The target is an acireductone dioxygenase-like protein from Haliotis.

Target sequence: MTSCAWYRDDDETNLRAPHKLDPPQYLSTEELYRKTGVRYEKVPESVCDDNEALERLPSERKYIFHDYMEMDRDVLKDYDKMMEVFYDEHLHEDPEIRLIVSGAGFFEVRSVEDRWVRIHVQKGDLLDLPPGIWHRFVLDDKDYIKMLRLFSETPTWEAEFRKKVENPPARDRYRKAMAAIA

Starting minibinder sequence: MKTLRIPVFSLSGETKTVDVEVDDDAEVYVSARLERDGDGPYIKITVTDFDGNIIAEKRESDDDDDQ

Here is the predicted structure of the unmutated complex.
């Protein structure tokens, strides 16, 4: 299966629209990895529907911590604030690994040329964002997503925001990792 | 015995810490899962050893979510 990724236009209105260029410039799974370091895998949807399989998946893949993040307007007290925070361009020191269990949304990541790549994720999509990649997230028009978040170490939930920090330490590691791919 | 300090992303969007007592040499998996019951949603934290035994279960409750 191929990822559904494309270079984003520069329109910052109607954030949940597709924002494809005209004509669209899609990235294959291989191009996505080469341009961003993001890895993609399709997990069978039957696994996403099986709570026991979902609970076993982290240990089977050697992740010692996992949680579920559900963006549901009826559950989250500060839904709008959280949407704003997730769309504020940021990075983490550790990999960001997410399996989409239900629903859909857009991950946006910066390529090595500092271009936005928008990735439409849906049930069964497993993304692995490398440490230090600038990224953000927004829901699509369905206004719902549930994801399994996977960690090799206990998470700190810390992020560095691009508008506040110019060159966090993880950026040097990201650039070195990307140079090795090229 | 040692205390594992488990940061949990709460229902309010804040990070909270849940403490779990485990043996000094324990290696564990941690799960934090949104669950629902008659009182509404909550976060269930499960700590499991590498043999699959549940060592602890805790519930993160939302203590200021009245409207």
């Amino acid at each position: 299966m191929t990822s559904c990724a494309w270079y984003r236009d520069d329109d910052e209105t109607n954030l949940r629209a597709p924002h494809k260029l005209d004509p669209p410039q899609y990235l294959s799974t291989e191009e996505l990895y080469r341009k961003t370091g993001v890895r993609y895998e399709k997990v069978p949807e039957s696994v996403c529907d099986d709570n026991e399989a979902l609970e076993r998946l982290p240990s089977e893949r050697k992740y010692i911590f996992h949680d579920y993040m559900e963006m549901d307007r009826d559950v989250l007290k500060d839904y709008d604030k959280m949407m704003e925070v997730f769309y504020d361009e940021h990075l983490h020191e550790d990999p960001e690994i997410r399996l989409i269990v239900s629903g859909a949304g857009f991950f946006e990541v910066r390529s090595v040329e500092d271009r936005w790549v928008r990735i439409h994720v849906q049930k069964g999509d497993l993304l692995d964002l490398p440490p230090g990649i600038w990224h953000r997230f927004v829901l699509d028009d369905k206004d719902y997503i549930k994801m399994l978040r996977l960690f090799s170490e206990t998470p700190t939930w810390e992020a560095e925001f691009r508008k506040k920090v110019e060159n966090p330490p993880a950026r040097d590691r990201y650039r070195k990792a990307m140079a090795a791919i090229a | 015995m040692k205390t594992l300090r488990i940061p949990v992303f709460s229902l309010s969007g804040e990070t909270k810490t849940v403490d779990v007592e485990v043996d000094d040499d324990a290696e564990v998996y941690v799960s934090a899962r949104l669950e629902r019951d008659g009182d509404g949603p909550y976060i269930k934290i499960t700590v499991t050893d590498f043999d699959g035994n549940i060592i602890a279960e805790k519930r993160e409750s939302d203590d200021d979510d009245d409207q």

All structures and binding effects described here are computational predictions, not measurements.

## Variant 1: positions 29 and 64

The binder's Tyr29, on its third strand, rests against target Ser59, Tyr63 and Ile64, while its loop residue Asp64 makes no lasting contact. Weaker or stronger: the binder with tyrosine 29 to tryptophan and aspartate 64 to glutamate?

Prediction: Weaker. No reliable bound arrangement emerges. Tryptophan's rigid double ring may be too bulky here, though the mutations are not tested separately. The starting design remains the parent sequence, the best so far.

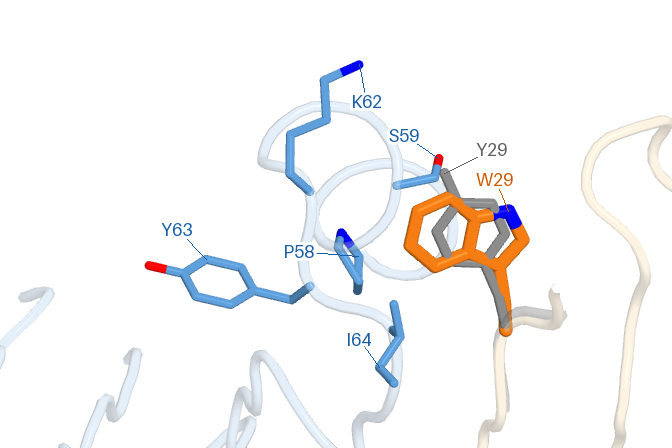
Tyrosine 29 to tryptophan near target Ser59, Tyr63 and Ile64, with the old side chain gray, the new one orange and target residues blue. Here and below, any dashes link polar atoms that lie close in one sampled model; the text goes by what most predictions agree on, which may be fewer bonds.

## Variant 2: positions 9 and 30

Binder Phe9, on the first strand, touches target Met69, Met82 and Trp157. Binder Val30 lies against target Phe65 and pairs its backbone with Ile64 and His66. How do phenylalanine 9 to tyrosine and valine 30 to phenylalanine affect binding strength?

Prediction: It decreases. The binder cannot be placed with confidence. A ring at position 30 may crowd the paired strands, or the added hydroxyl may fit poorly. Neither mutation is kept.

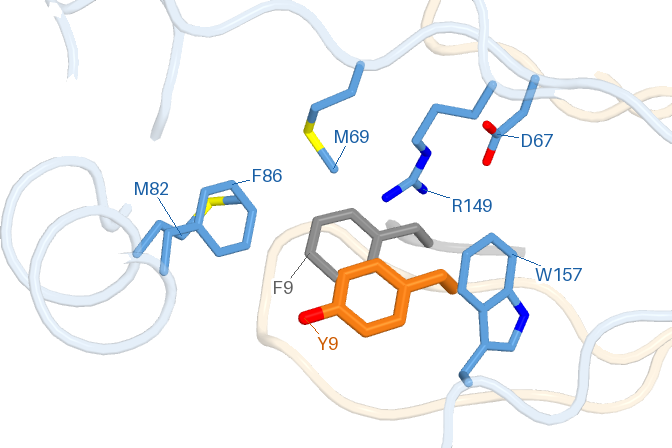
Phenylalanine 9 to tyrosine near target Met69, Met82 and Trp157.

## Variant 3: positions 30 and 32

Along the strand from Val30, binder Ala32 touches target Asp67 and forms backbone hydrogen bonds with His66 and Tyr68. Do valine 30 to isoleucine and alanine 32 to valine raise, lower or preserve binding?

Prediction: They raise it greatly. Ile30 retains valine's contacts. Val32 loses the bond to Tyr68 but reaches target Phe65, and binder Leu11 now meets target Val75. Both new side chains are beta-branched, which favors strands, and together they probably cover Phe65 better. This becomes the parent sequence.

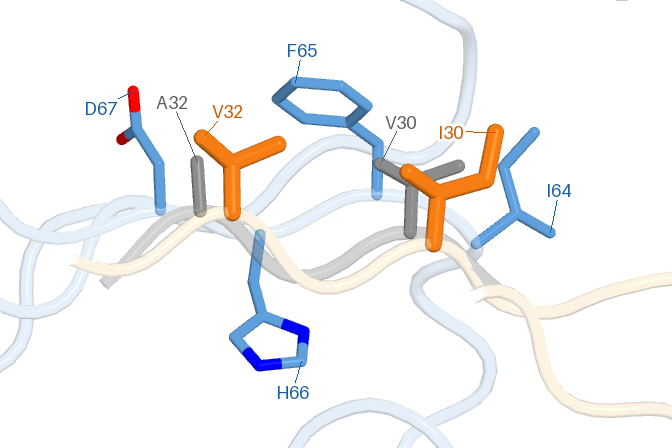
Valine 30 to isoleucine and alanine 32 to valine beside target Ile64, Phe65, His66 and Asp67.

## Variant 4: positions 31 and 62

Binder Ser31 hydrogen-bonds to target Glu55 and His66, while binder Asp62 has no regular partner. Does the variant with serine 31 to methionine and aspartate 62 to tyrosine weaken or strengthen the association?

Prediction: It weakens it sharply, leaving no dependable model of the complex. The likelier cause is methionine, which lacks serine's hydroxyl and needs more room. The parent sequence stands.

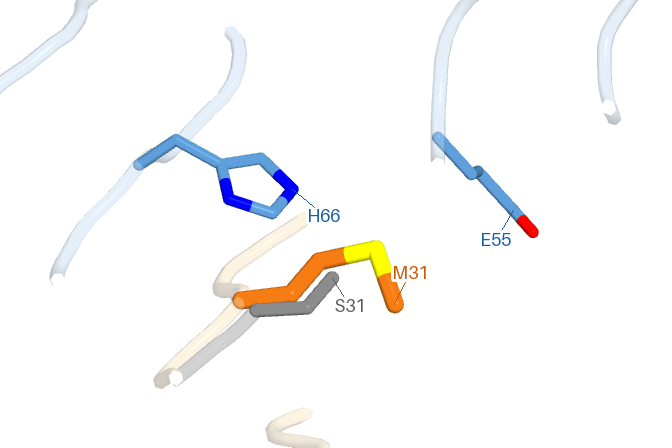
Serine 31 to methionine near target Glu55 and His66.

## Variant 5: positions 32 and 36

Binder Val32 sits against target Phe65 and Asp67, and binder Arg36 has no persistent contact in the parent sequence. Weaker or stronger: valine 32 to lysine with arginine 36 to phenylalanine?

Prediction: Much weaker, with the binder's placement uncertain. Although Asp67 offers an opposite charge, flexible lysine may cover Phe65 poorly compared with compact valine. Both mutations are dropped.

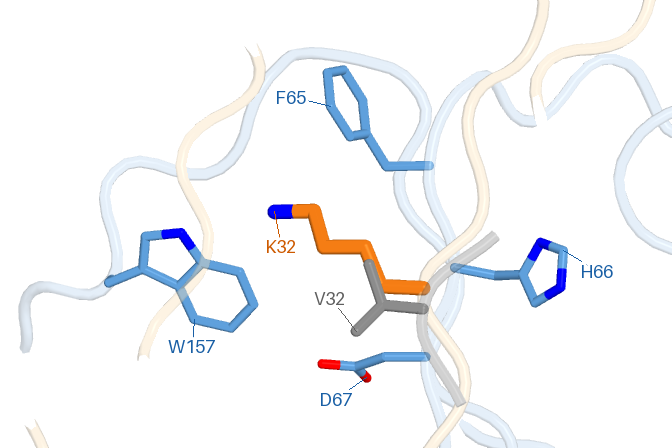
Valine 32 to lysine near target Phe65, His66 and Asp67.

## Variant 6: positions 5 and 7

On the binder's first strand, Arg5 grazes target Thr154, and Pro7 nestles against Phe65, Thr154, Pro155 and Trp157. What do arginine 5 to glutamine and proline 7 to tyrosine do to binding strength?

Prediction: It is essentially unaffected. Gln5 still grazes Thr154. Tyr7 gives up proline's packing but makes a backbone hydrogen bond to Trp157, and binder Gln67 bonds to target Lys77. Gains may offset losses, and the parent sequence is retained.

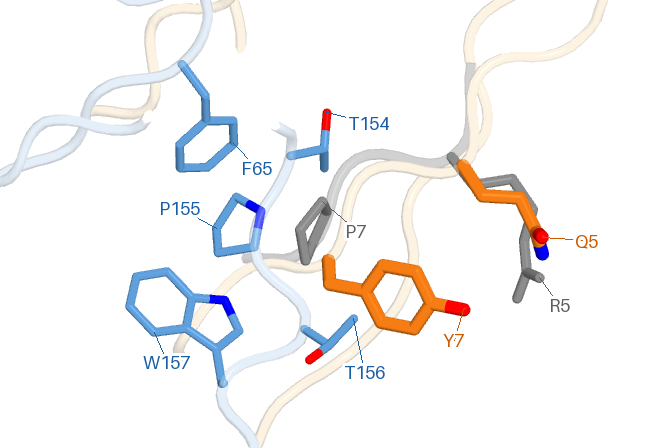
Proline 7 to tyrosine and arginine 5 to glutamine near target Phe65, Thr154, Pro155 and Trp157.

## Variant 7: positions 11, 13, 30 and 32

Binder Leu11 touches target Val75, Gly13 skims Met82, and Ile30 and Val32 both contact Phe65. Is binding raised, lowered or preserved by leucine 11 to glutamate, glycine 13 to isoleucine, isoleucine 30 to serine and valine 32 to histidine?

Prediction: It is lowered severely, and no credible complex emerges. Polar replacements around Phe65 plausibly remove hydrophobic cover, although no single mutation can be blamed. None is carried forward.

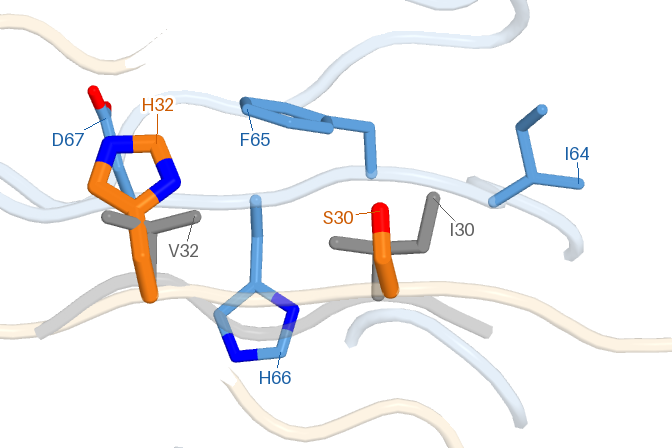
Isoleucine 30 to serine and valine 32 to histidine, overlaid on the parent sequence's pose beside target Ile64, Phe65, His66 and Asp67.

## Variant 8: positions 9 and 29

Binder Phe9 now touches target Met69 and Trp157, while Tyr29 still meets Ser59, Tyr63 and Ile64. Do phenylalanine 9 to glutamine and tyrosine 29 to arginine weaken or strengthen the association?

Prediction: They strengthen it. Gln9 leaves Met69, stays against Trp157 and hydrogen-bonds to target Arg149. Arg29 lies along Ser59 and Ile64 and bonds to the backbone of Tyr63. Binder Pro7 exchanges its Phe65 and Pro155 contacts for a backbone bond to Trp157. Both flexible side chains seem to combine packing with polar bonding, and both enter the parent sequence.

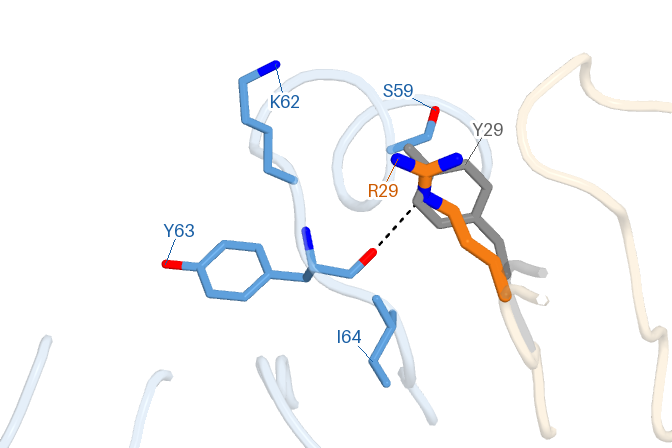
Tyrosine 29 to arginine near target Ser59, Tyr63 and Ile64.

## Variant 9: positions 6 and 12

Binder Ile6 leans on target Phe65, and the binder's loop residue Ser12 brushes Met82. Weaker or stronger: isoleucine 6 to lysine with serine 12 to alanine?

Prediction: Far weaker, with no trustworthy placement. A charge at position 6 may disturb the hydrophobic cluster around Phe65 or the binder's own fold. The parent sequence is unchanged.

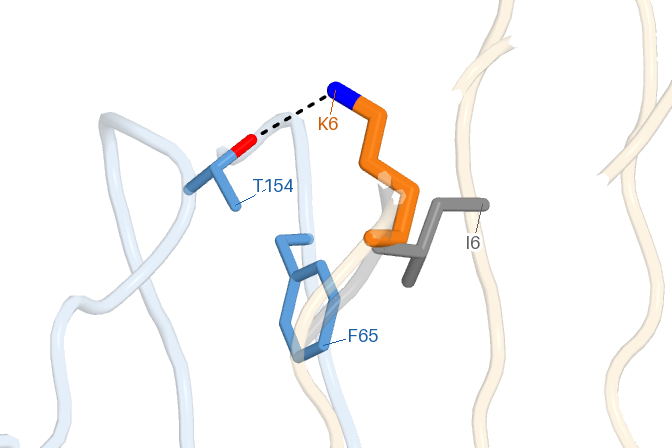
Isoleucine 6 to lysine near target Phe65 and Thr154.

## Variant 10: positions 11 and 15

The binder's loop residue Leu11 touches target Val75, and Thr15, on its second strand, touches Trp157. How does binding strength respond to leucine 11 to glutamine and threonine 15 to valine?

Prediction: It increases. Gln11 trades Val75 for a hydrogen bond to the backbone of target Glu70. Val15 stays against Trp157, where a methyl may suit the ring better than a hydroxyl. Binder Arg33 settles against target Glu55, while binder Ile6 loses contact with Phe65, so that contact appears dispensable. Both mutations are kept.

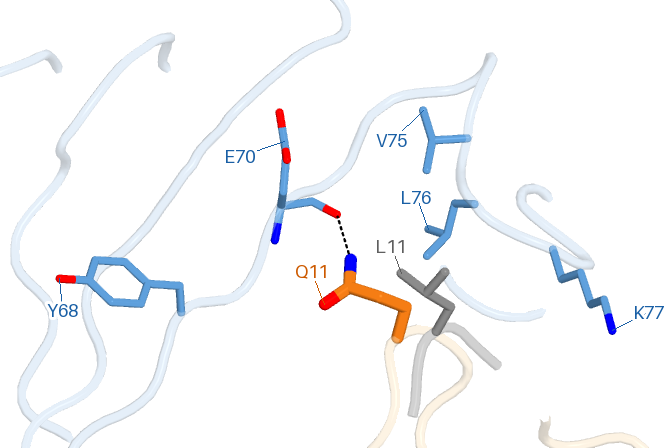
Leucine 11 to glutamine near target Glu70 and Val75.

## Variant 11: positions 10, 13, 34 and 62

Binder Gly13 only skims target Met82, and binder Ser10, Leu34 and Asp62 have no consistent contacts. Do serine 10 to aspartate, glycine 13 to leucine, leucine 34 to isoleucine and aspartate 62 to valine raise, lower or preserve binding?

Prediction: They raise it. Leu13 reaches Met82 and Phe86 on a target helix, while the other new residues remain unengaged. Covering that hydrophobic patch is a plausible explanation, though leucine is not tested alone. All four mutations join the parent sequence.

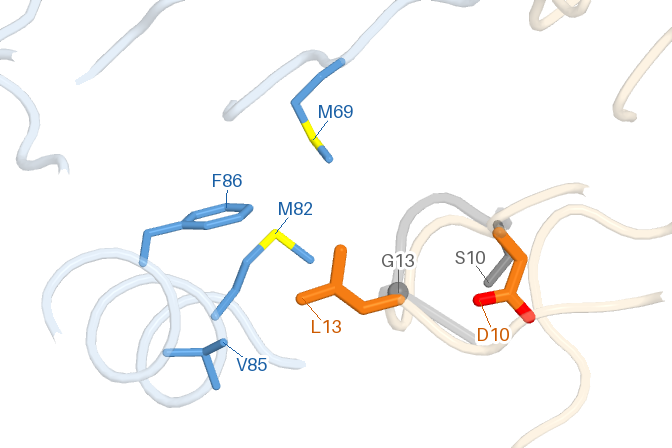
Glycine 13 to leucine and serine 10 to aspartate, with target Met69, Met82, Val85 and Phe86.

## Variant 12: positions 29 and 30

Binder Arg29 engages target Ser59, Tyr63 and Ile64, and Ile30 covers Phe65. Does the variant with arginine 29 to alanine and isoleucine 30 to leucine weaken or strengthen the association?

Prediction: It weakens it. Leu30 preserves the strand pairing and Phe65 contact, but Ala29 touches only Ile64. Losing arginine's reach probably matters, as may leucine's lower strand preference. The parent sequence stays.

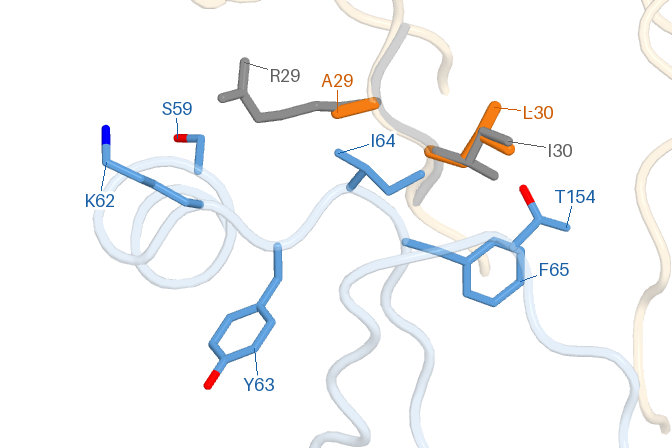
Isoleucine 30 to leucine and arginine 29 to alanine near target Ser59, Tyr63, Ile64 and Phe65.

## Variant 13: positions 13, 30, 33 and 63

Binder Leu13 contacts target Met82 and Phe86, and Ile30 contacts Phe65. Binder Arg33 forms a salt bridge with Glu55 and rests on Tyr68, while binder Asp63 grazes Lys77. Weaker or stronger: leucine 13 to alanine, isoleucine 30 to leucine, arginine 33 to lysine and aspartate 63 to methionine?

Prediction: Much weaker. Ala13 no longer reaches Phe86, while Leu30, Lys33 and Met63 retain their predecessors' partners. That lost contact may contribute but hardly explains so large a drop. The variant is set aside.

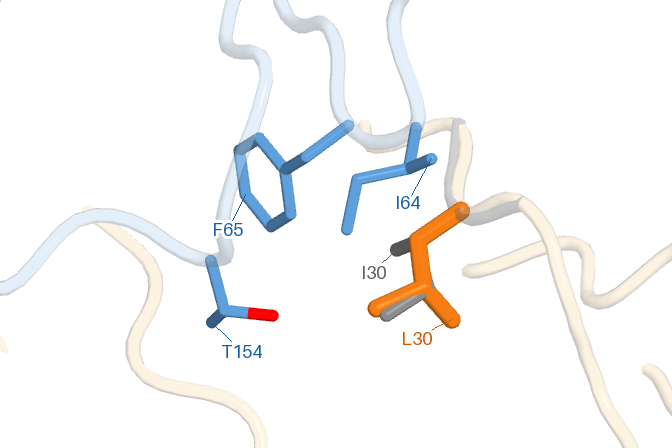
Isoleucine 30 to leucine near target Ile64, Phe65 and Thr154.

## Variant 14: positions 7 and 30

Binder Pro7 touches target Thr154 and Trp157, and Ile30 lies against Phe65 within the paired strands. What is the impact of proline 7 to valine and isoleucine 30 to glutamate on binding strength?

Prediction: It decreases steeply, and the bound arrangement is unresolved. Since variant 6 tolerates losing proline, burying a negative charge beside Phe65 is the likelier problem. Neither mutation is adopted.

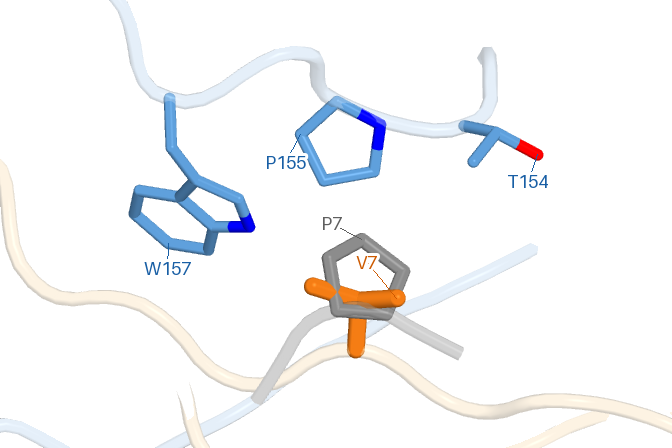
Proline 7 to valine near target Thr154, Pro155 and Trp157.

## Variant 15: positions 30 and 66

Binder Ile30 covers target Phe65, while the binder's loop residue Asp66 has no stable partner. Do isoleucine 30 to alanine and aspartate 66 to tyrosine raise, lower or preserve binding?

Prediction: They lower it. Ala30 keeps the backbone pairing and still touches Phe65, Tyr66 finds target Val75, and binder Pro7 regains Pro155. Alanine may bury too little surface for these additions to compensate. The parent sequence stands.

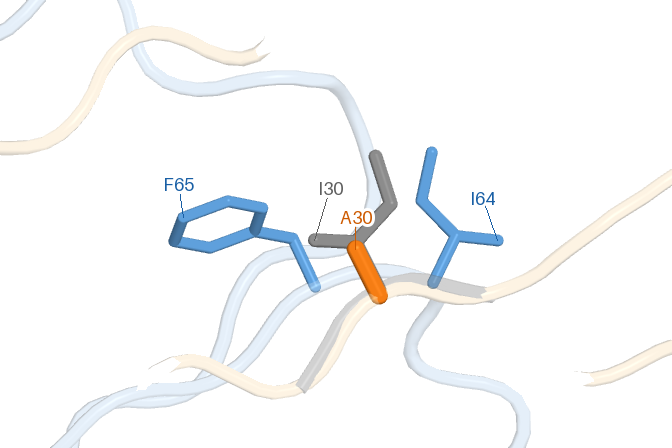
Isoleucine 30 to alanine near target Ile64 and Phe65.

## What the predictions favor

The best design is variant 11, which inherits the mutations of variants 3, 8 and 10 and is predicted to bind far better than the start.

Final sequence: MKTLRIPVQDQSLEVKTVDVEVDDDAEVRISVRIERDGDGPYIKITVTDFDGNIIAEKRESVDDDDQ

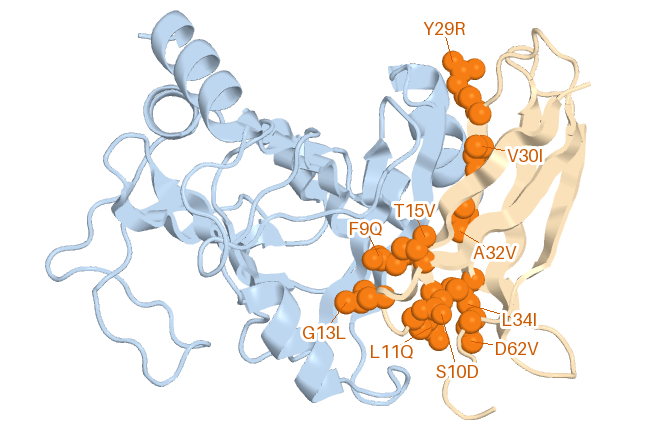
The whole final complex, with the target pale blue, the binder pale orange and side chains that differ from the start shown as orange spheres.

The predictions favor a binder strand paired with the target's strand at Ile64 to His66. Binder positions 30 and 32 do best with beta-branched hydrophobic side chains, isoleucine and valine, against target Phe65. Around them, the models favor polar residues: Arg29 reaching the backbone of target Tyr63, small Ser31 bonding to Glu55 and His66, and Arg33 pairing with Glu55.

Beyond that strand, binder Pro7, Gln9 and Val15 gather around target Trp157, with Gln9 also bonding to Arg149, and binder Leu13 covers the target's Met82 and Phe86.

The predictions argue against charged or polar side chains beside Phe65, an aromatic ring at binder position 30, extra bulk at 31, tryptophan at 29, and alanine at 13, 29 or 30. Every variant combines mutations, so each of these preferences remains an inference.